Fitting a nanobody to a PTS sugar transporter subunit IIB

How does a binder hold a surface that is greasy in one place and charged just beside it? This site on a Bacillota PTS sugar transporter subunit IIB offers a helix bearing methionine, isoleucine, valine and leucine, with polar side chains and a strand edge nearby. A nanobody has to cover the hydrocarbon without leaving the polar groups short of partners.

The target sequence is: MRIMLVCAGGMSTSILVLKMQEACKKQNIKNEIWAIDYCSIKRYVGKVDIVLIAPQIANYISDIQHIMKKETKVYKIEEQAYGLMNGEKILESAMKKYEMEKDCE

The starting nanobody is: QVQLQESGGGLVQAGGSLRLSCAASGNLSNIVIMGWYRQAPGKERELVAGILTDGRTYYADSVKGRFTISRDNAKNTVYLQMNSLKPEDTAVYYCAVLERRNGIVFIPDPYWGQGTQVTVSS

A model of the two together, with the target as the first chain:
Amino acid sequence: MRIMLVCAGGMSTSILVLKMQEACKKQNIKNEIWAIDYCSIKRYVGKVDIVLIAPQIANYISDIQHIMKKETKVYKIEEQAYGLMNGEKILESAMKKYEMEKDCE
Amino acid sequence: QVQLQESGGGLVQAGGSLRLSCAASGNLSNIVIMGWYRQAPGKERELVAGILTDGRTYYADSVKGRFTISRDNAKNTVYLQMNSLKPEDTAVYYCAVLERRNGIVFIPDPYWGQGTQVTVSS
């Protein structure tokens, strides 16, 4: 899957990307994971399966859902997991939500 | 381009300490993270510690409380102080630099150093 983290210019999502990649290696899962600032979001329309939004910009979630393709899933990163830099929990939660919502379509 | 020069590896008894150094040179303007990975025989390279350009640090759970990463900005050098070393810490340690590509996207694809061997005997 193609998983993109979106932030407001902070560096915390860089650490989360690294930790999520480590979790994929441990589980032998092949995902593409990267991060951008919100200002670049339109460049990635049609190129992403899952968008994960940093808590600091959660107020943009509706705008992001409107910009993305309808098949692209947009989720907010949970504040506690974000603050602890728990990439494994963030990856597992995102993949679980994606499979549940894909099945309901 | 970023060039990395590592030093400080070696052989040490369990419970001992080592300090690794990595000096960075070249175009350093897009660096987001400097850090350390390690690779034990037969295993994939794993993240050990990193330091962000804003000074925040992070560690793998297996090294928390024993390893400390630090940076000398004047020398563009990152250090890994490894205390209370265990045989399972035996690996080749790689300095890593991660950048934002084109100033826009962070992809977790480091520039790597040559690696330095750390061997911890029991």
């Amino acid at each position: 899957m193609r998983i993109m983290l979106v932030c407001a210019g902070g560096m915390s999502t860089s650490i989360l990307v690294l930790k999520m990649q480590e979790a994929c290696k441990k589980q032998n899962i092949k995902n593409e994971i990267w991060a951008i600032d919100y200002c670049s979001i339109k460049r990635y329309v049609g190129k992403v399966d899952i968008v994960l939004i940093a808590p600091q910009i959660a107020n943009y979630i509706s705008d992001i859902q409107h910009i993305m393709k309808k098949e692209t899933k947009v989720y907010k990163i949970e504040e506690q997991a974000y603050g602890l830099m728990n990439g494994e929990k963030i990856l597992e939660s995102a993949m679980k939500k994606y499979e549940m919502e894909k099945d309901c379509e | 381009q970023v060039q990395l020069q590592e030093s400080g590896g070696g052989l040490v008894q369990a419970g001992g300490s080592l300090r690794l150094s990595c000096a960075a040179s070249g175009n350093l303007s897009n660096i987001v993270i400097m850090g350390w990975y390690r690779q034990a025989p037969g295993k994939e390279r794993e993240l050990v510690a990193g330091i962000l350009t804003d000074g925040r640090t992070y560690y793998a759970d297996s090294v928390k409380g024993r390893f400390t990463i630090s940076r000398d900005n004047a020398k563009n050098t990152v250090y890994l102080q490894m205390n209370s070393l265990k045989p399972e810490d035996t690996a080749v340690y790689y300095c890593a630099v991660l950048e934002r590509r084109n100033g826009i996207v962070f992809i977790p694809d480091p520039y790597w150093g040559q690696g330095t061997q750390v061997t911890v005997s029991s």

Every structure and binding effect here is computed, and none is measured. Numbering runs sequentially along each chain, without an antibody scheme. Mutations are always in the nanobody, and each variant is compared with the parent sequence, the best design so far.

I'm tempted to drop the Arg56Lys and Tyr58Asn variant. Would that mean missing a better predicted binder?

Result: No, predicted binding declines sharply. In the parent's CDR2, Arg56 hydrogen bonds to target Ser12, while Tyr58 rests on target Ile15, Leu18 and Lys19. The variant cannot be placed reliably. Losing the ring's broad surface may matter, but the mutations are not separated.

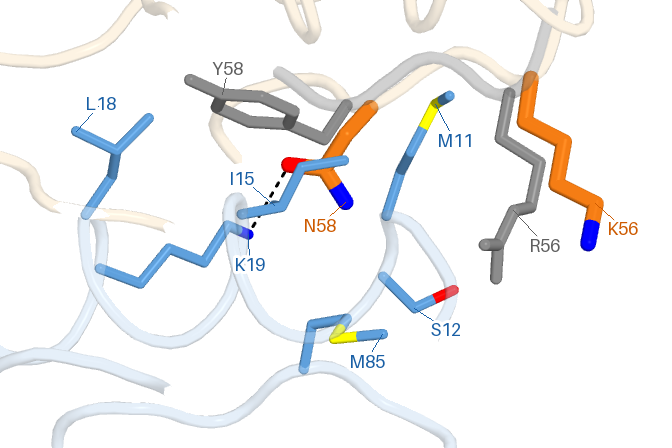
Arg56Lys and Tyr58Asn near target Ser12, Ile15, Leu18 and Lys19, with old side chains gray, new ones orange and target residues blue. In every panel, a dashed line is a polar contact in that particular model; some don't hold up in repeat predictions, and the text doesn't count them.

Does Leu98Phe improve predicted binding, or is it a liability?

Result: It improves predicted binding and joins the parent sequence. Both side chains at this CDR3 position contact target Leu18, and the larger ring probably covers it better. Nearby, binder Ile104 gains a backbone hydrogen bond with target Asp37, while binder Arg100 loses its salt bridge to that residue.

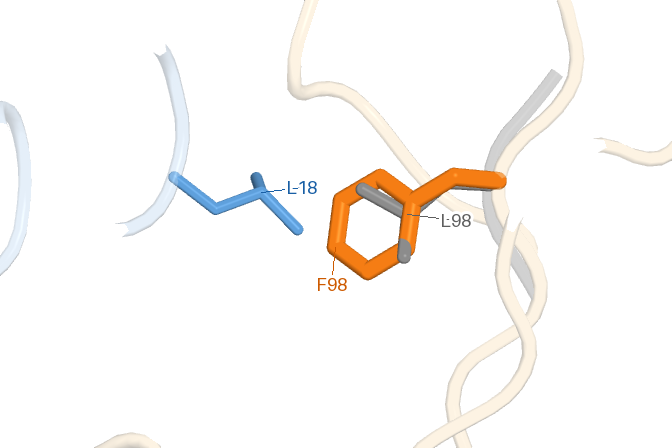
Leu98Phe beside target Leu18.

Does Pro108Val bring about stronger modelled binding than the parent sequence?

Result: No, modelled binding weakens greatly. Pro108, in CDR3, sits against target Val17, Gln21 and Trp34, whereas the valine variant has no dependable pose. Valine is similar in size but lacks the ring that restrains the backbone, which suggests that loop shape matters here.

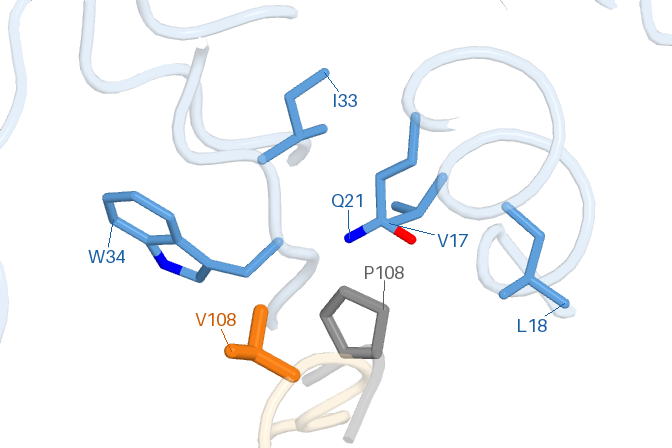
Pro108Val with target Val17, Gln21 and Trp34.

Would dropping Ile104Gly mean missing a better predicted binder?

Result: Yes, it is predicted to bind better, so it carries forward. Ile104 packs against target Asp37 and Cys39 and makes a backbone hydrogen bond with Asp37. Glycine only grazes the target, but binder Gly103 takes over that bond and adds one to target Ser40. The extra flexibility seems to let CDR3 settle more favorably.

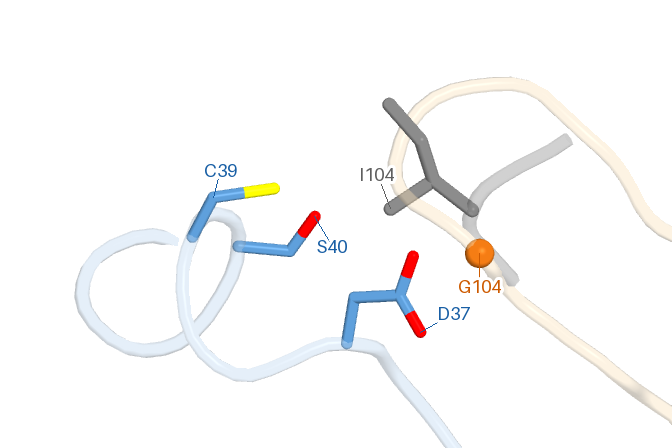
Ile104Gly near target Asp37, Cys39 and Ser40.

Is pairing Asn102Thr with Phe106Leu a predicted improvement or a liability?

Result: It is a severe predicted liability, with no trustworthy pose. In CDR3, Asn102 only brushes target Arg43. Phe106 lies across target Ser14, Val17 and Leu18 while its backbone bonds to target Ala35. Shrinking that ring is the likelier cause, though the pair cannot prove it.

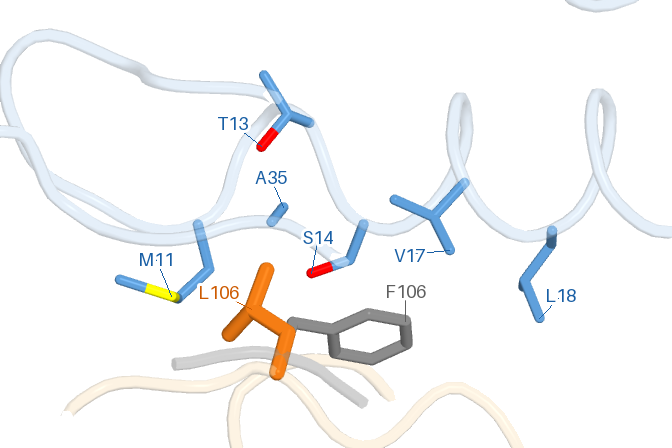
Phe106Leu among target Ser14, Val17, Leu18 and Ala35.

Do Gly103Asn and Val105Leu bring about stronger predicted binding?

Result: No, predicted binding is far weaker, and the model finds no convincing complex. Gly103 supplies backbone hydrogen bonds to target Asp37 and Ser40, while Val105 skims target Ala35, Ile36, Arg43 and Tyr44. Either larger side chain could disturb this stretch of CDR3.

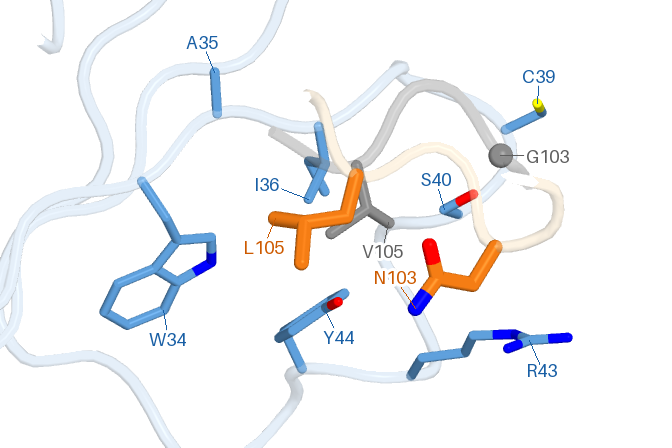
Gly103Asn and Val105Leu near target Ile36, Ser40, Arg43 and Tyr44.

If I drop Arg56Ile, do I miss a better predicted binder?

Result: No, expected binding declines. Isoleucine cannot replace arginine's hydrogen bond to target Ser12 and makes only glancing contact with it and target Met85. Binder Arg100 and Gly103 also lose their bonds to target Gly9 and Asp37, respectively, so the cost may extend beyond CDR2.

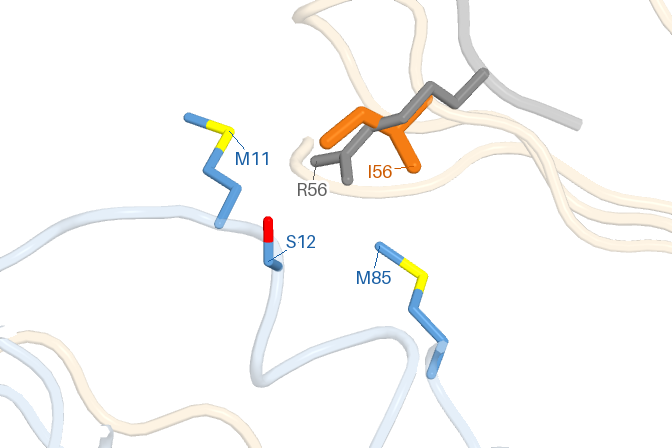
Arg56Ile near target Met11, Ser12 and Met85.

Does Ile33Ala help modelled binding, or is it a liability?

Result: It is a major liability in the model. Binder Ile33, in CDR1, packs against target Ser14 and Leu18, and with alanine no reliable pose emerges. A lone methyl group probably leaves a gap over the helix.

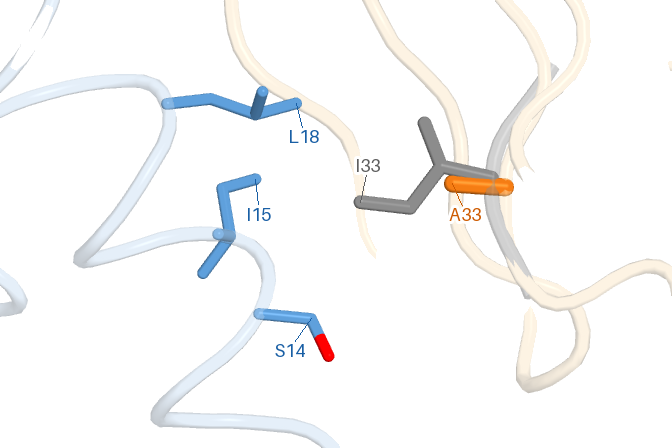
Ile33Ala, laid onto the earlier design's pose, with target Ser14, Ile15 and Leu18.

Do Tyr58Phe and Asn102Pro bring about stronger predicted binding?

Result: Yes, stronger binding is predicted, and both enter the parent sequence. Tyr58 now contacts target Ile15 and Lys19, and phenylalanine adds target Leu18. Pro102, like asparagine, scarcely meets target Arg43, while binder Val32 gains contact with target Met11. A less polar ring may suit the helix, and proline may steady CDR3, but neither can claim the credit alone.

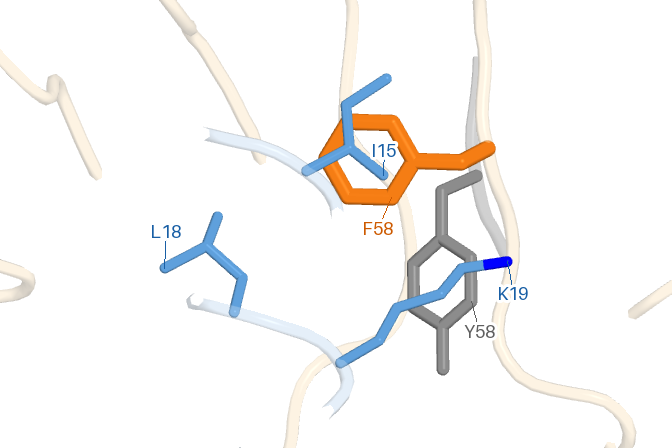
Tyr58Phe against target Ile15, Leu18 and Lys19.

Would leaving out Ile107Arg cost us a better predicted binder?

Result: No, predicted binding falls steeply. Ile107, in CDR3, hardly reaches target Trp34, whereas arginine packs against it and forms a salt bridge with target Glu32. However, binder Val32, Phe58 and Arg100 lose contacts with target Met11, Lys19 and Gly9, respectively. The new ion pair apparently fails to pay for the poorer fit elsewhere.

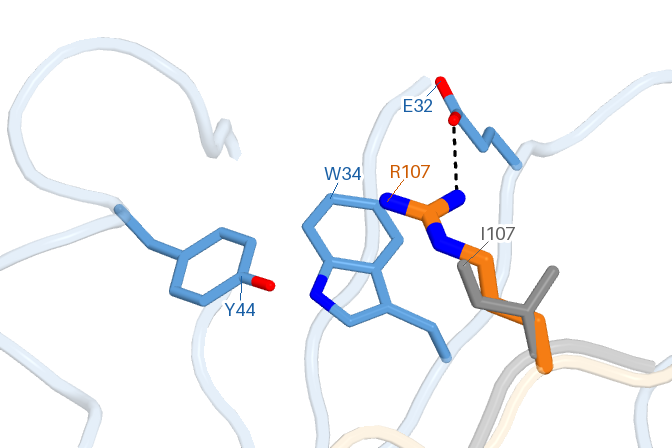
Ile107Arg with target Glu32, Trp34 and Tyr44.

Do Phe98Leu and Gly103Ala improve predicted binding, or are they a liability?

Result: Together they are a predicted liability. Leu98 still contacts target Leu18, but binder Ile33 no longer does. Ala103 keeps the hydrogen bond to target Ser40 and loses the one to target Asp37. Undoing the earlier gain at position 98 could explain the decline, so alanine's share is unclear.

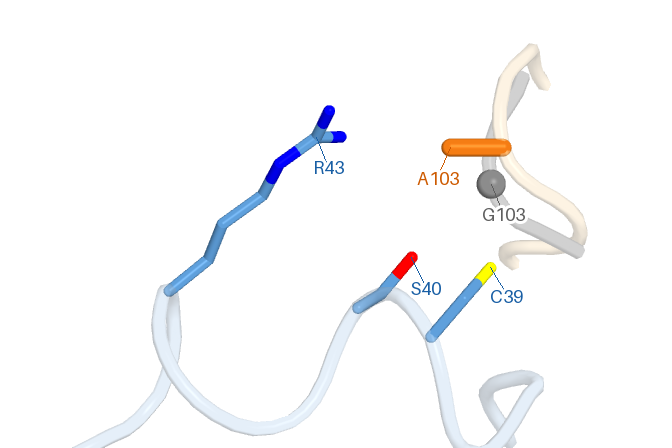
Gly103Ala near target Cys39, Ser40 and Arg43.

Does Pro108Thr bring about stronger computed binding?

Result: No, computed binding is much weaker. Threonine only grazes target Val17 and Gln21, where proline sits snugly. Binder Ile33 and Asp54 gain contacts with target Ile15 and Met11, without rescuing the design. As with valine, the missing ring is a plausible cause.

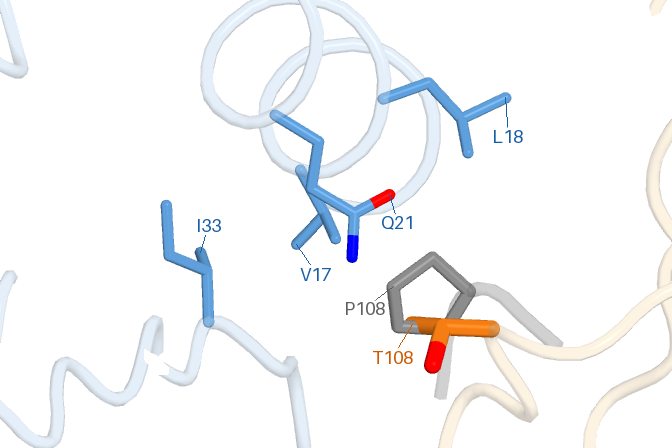
Pro108Thr near target Val17, Leu18, Gln21 and Ile33.

I'm tempted to drop Phe106Tyr. Would I miss a better predicted binder?

Result: No, predicted binding drops a long way. Tyrosine keeps the packing on target Ser14, Val17 and Leu18 and the backbone bond to target Ala35, so the local contacts do not explain the loss. Binder Val32 leaves target Met11, and binder Gly103 loses its bond to target Asp37. Perhaps accommodating the hydroxyl strains the wider fit.

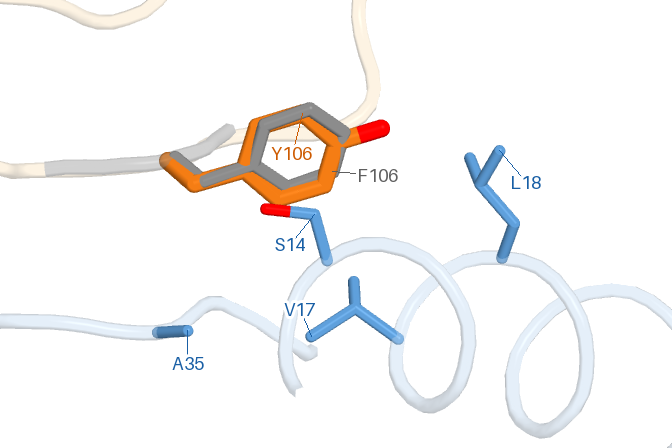
Phe106Tyr among target Ser14, Val17, Leu18 and Ala35.

Is Pro108Leu an improvement in the model, or a liability?

Result: It is a serious predicted liability. Proline's fit against target Val17 and Gln21 gives way to a complex that cannot be modelled with confidence. Branched, polar and larger replacements all fare badly, pointing to proline's compact shape and backbone restraint.

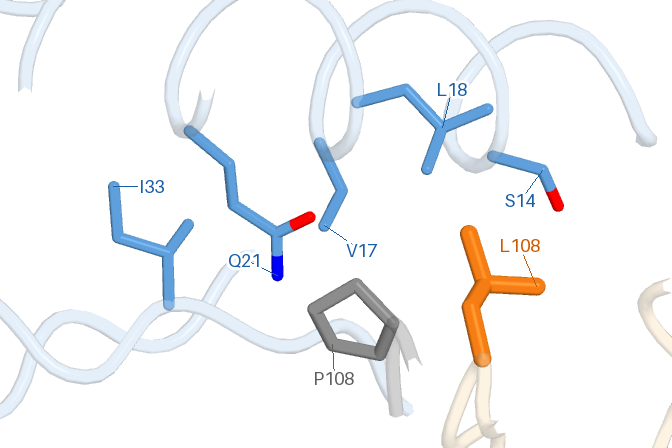
Pro108Leu near target Val17, Leu18 and Gln21.

Do Ile33Thr and Leu52Val bring about stronger predicted binding?

Result: No, predicted binding weakens greatly, and the pose shifts. Binder residue 33 gives up target Ser14 and Leu18 for target Met11 and a hydrogen bond to the target's Gly9 backbone. In CDR2, Leu52 covers target Met11 and Ile15, but valine merely brushes target Gly9. The smaller pair probably offers too little hydrocarbon to hold the helix in place.

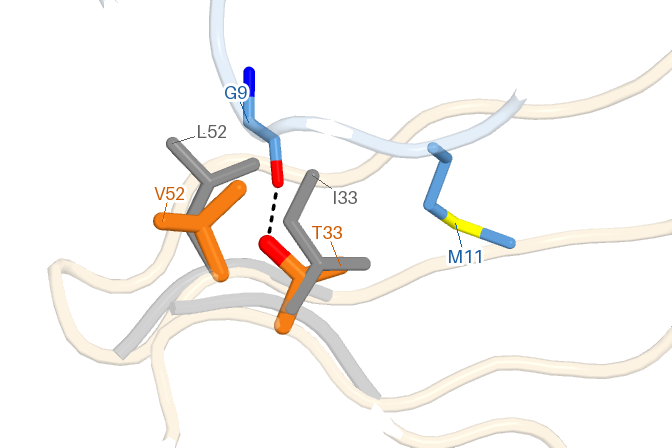
Ile33Thr and Leu52Val near target Gly9 and Met11, with the old binder laid onto the new pose.

Would dropping Gly104Ala mean passing over a better predicted binder?

Result: No, expected binding declines. Both residues lightly touch target Ala35, Ile36 and Asp37, yet binder Val32, Ile33 and Arg100 lose contacts with target Met11, Leu18 and Gly9, respectively. Since glycine also outperforms isoleucine here, the loop may need a backbone shape that side chains hinder.

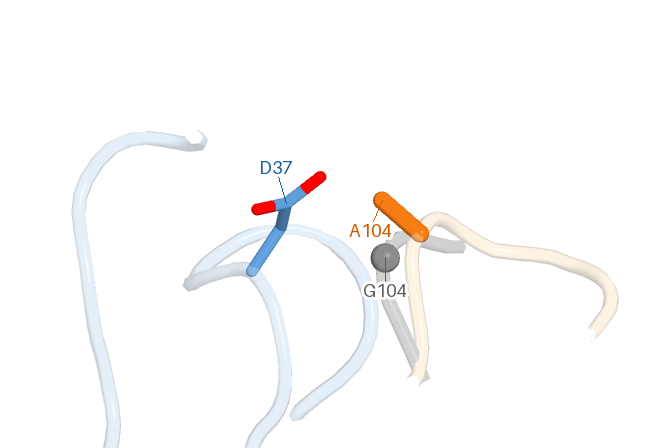
Gly104Ala beside target Asp37.

Do Arg56Glu and Phe58Asp improve predicted binding, or are they a liability?

Result: They are a heavy predicted liability, leaving no credible pose. The pair removes the donor to target Ser12 and the ring over target Ile15, Leu18 and Lys19. Burying a carboxylate against hydrocarbon is usually costly, even near a lysine, though either mutation could be responsible.

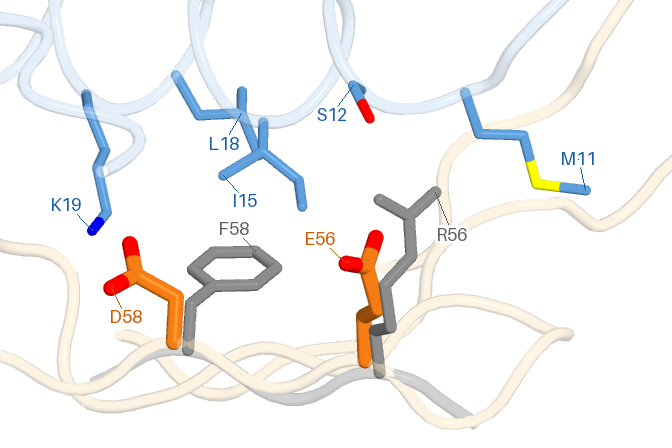
Arg56Glu and Phe58Asp, laid onto the earlier design's pose, near target Ser12, Ile15, Leu18 and Lys19.

The best design carries Tyr58Phe, Leu98Phe, Asn102Pro and Ile104Gly. It has a confidently modelled interface and is predicted to bind far better than the start.

Its sequence is: QVQLQESGGGLVQAGGSLRLSCAASGNLSNIVIMGWYRQAPGKERELVAGILTDGRTFYADSVKGRFTISRDNAKNTVYLQMNSLKPEDTAVYYCAVFERRPGGVFIPDPYWGQGTQVTVSS

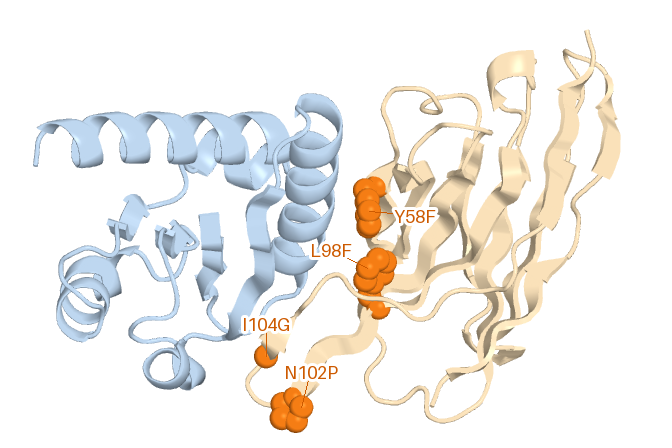
The final complex, with the target pale blue, the binder pale orange and side chains that differ from the start as orange spheres.

The predictions favor close, nonpolar coverage of the target helix from Met11 to Leu18. On the binder, that means Ile33 and Leu52 alongside phenylalanines at 58, 98 and 106, with Val32 against target Met11 and proline at 108 against target Val17 and Gln21. Target Leu18 is the hub, contacted by all three rings and binder Ile33.

Around that core, the predictions favor polar partners. Binder Arg56 bonds to target Ser12, and binder Arg100 bonds to the backbone of target Gly9 and Gly10 and pairs with target Asp37. The backbones of binder Gly103 and Phe106 meet the target strand at Asp37 and Ala35, apparently helped by glycine at binder position 104. The framework backbone at binder Arg45 and Leu47 adds bonds to target Lys25 and Glu22.

The models argue against shrinking the nonpolar side chains or making them polar, replacing binder Pro108, and adding bulk at binder positions 103 and 104, though some of that evidence comes from paired mutations. They also warn against a new peripheral salt bridge, as with Ile107Arg, when it comes at the expense of the fit along the helix.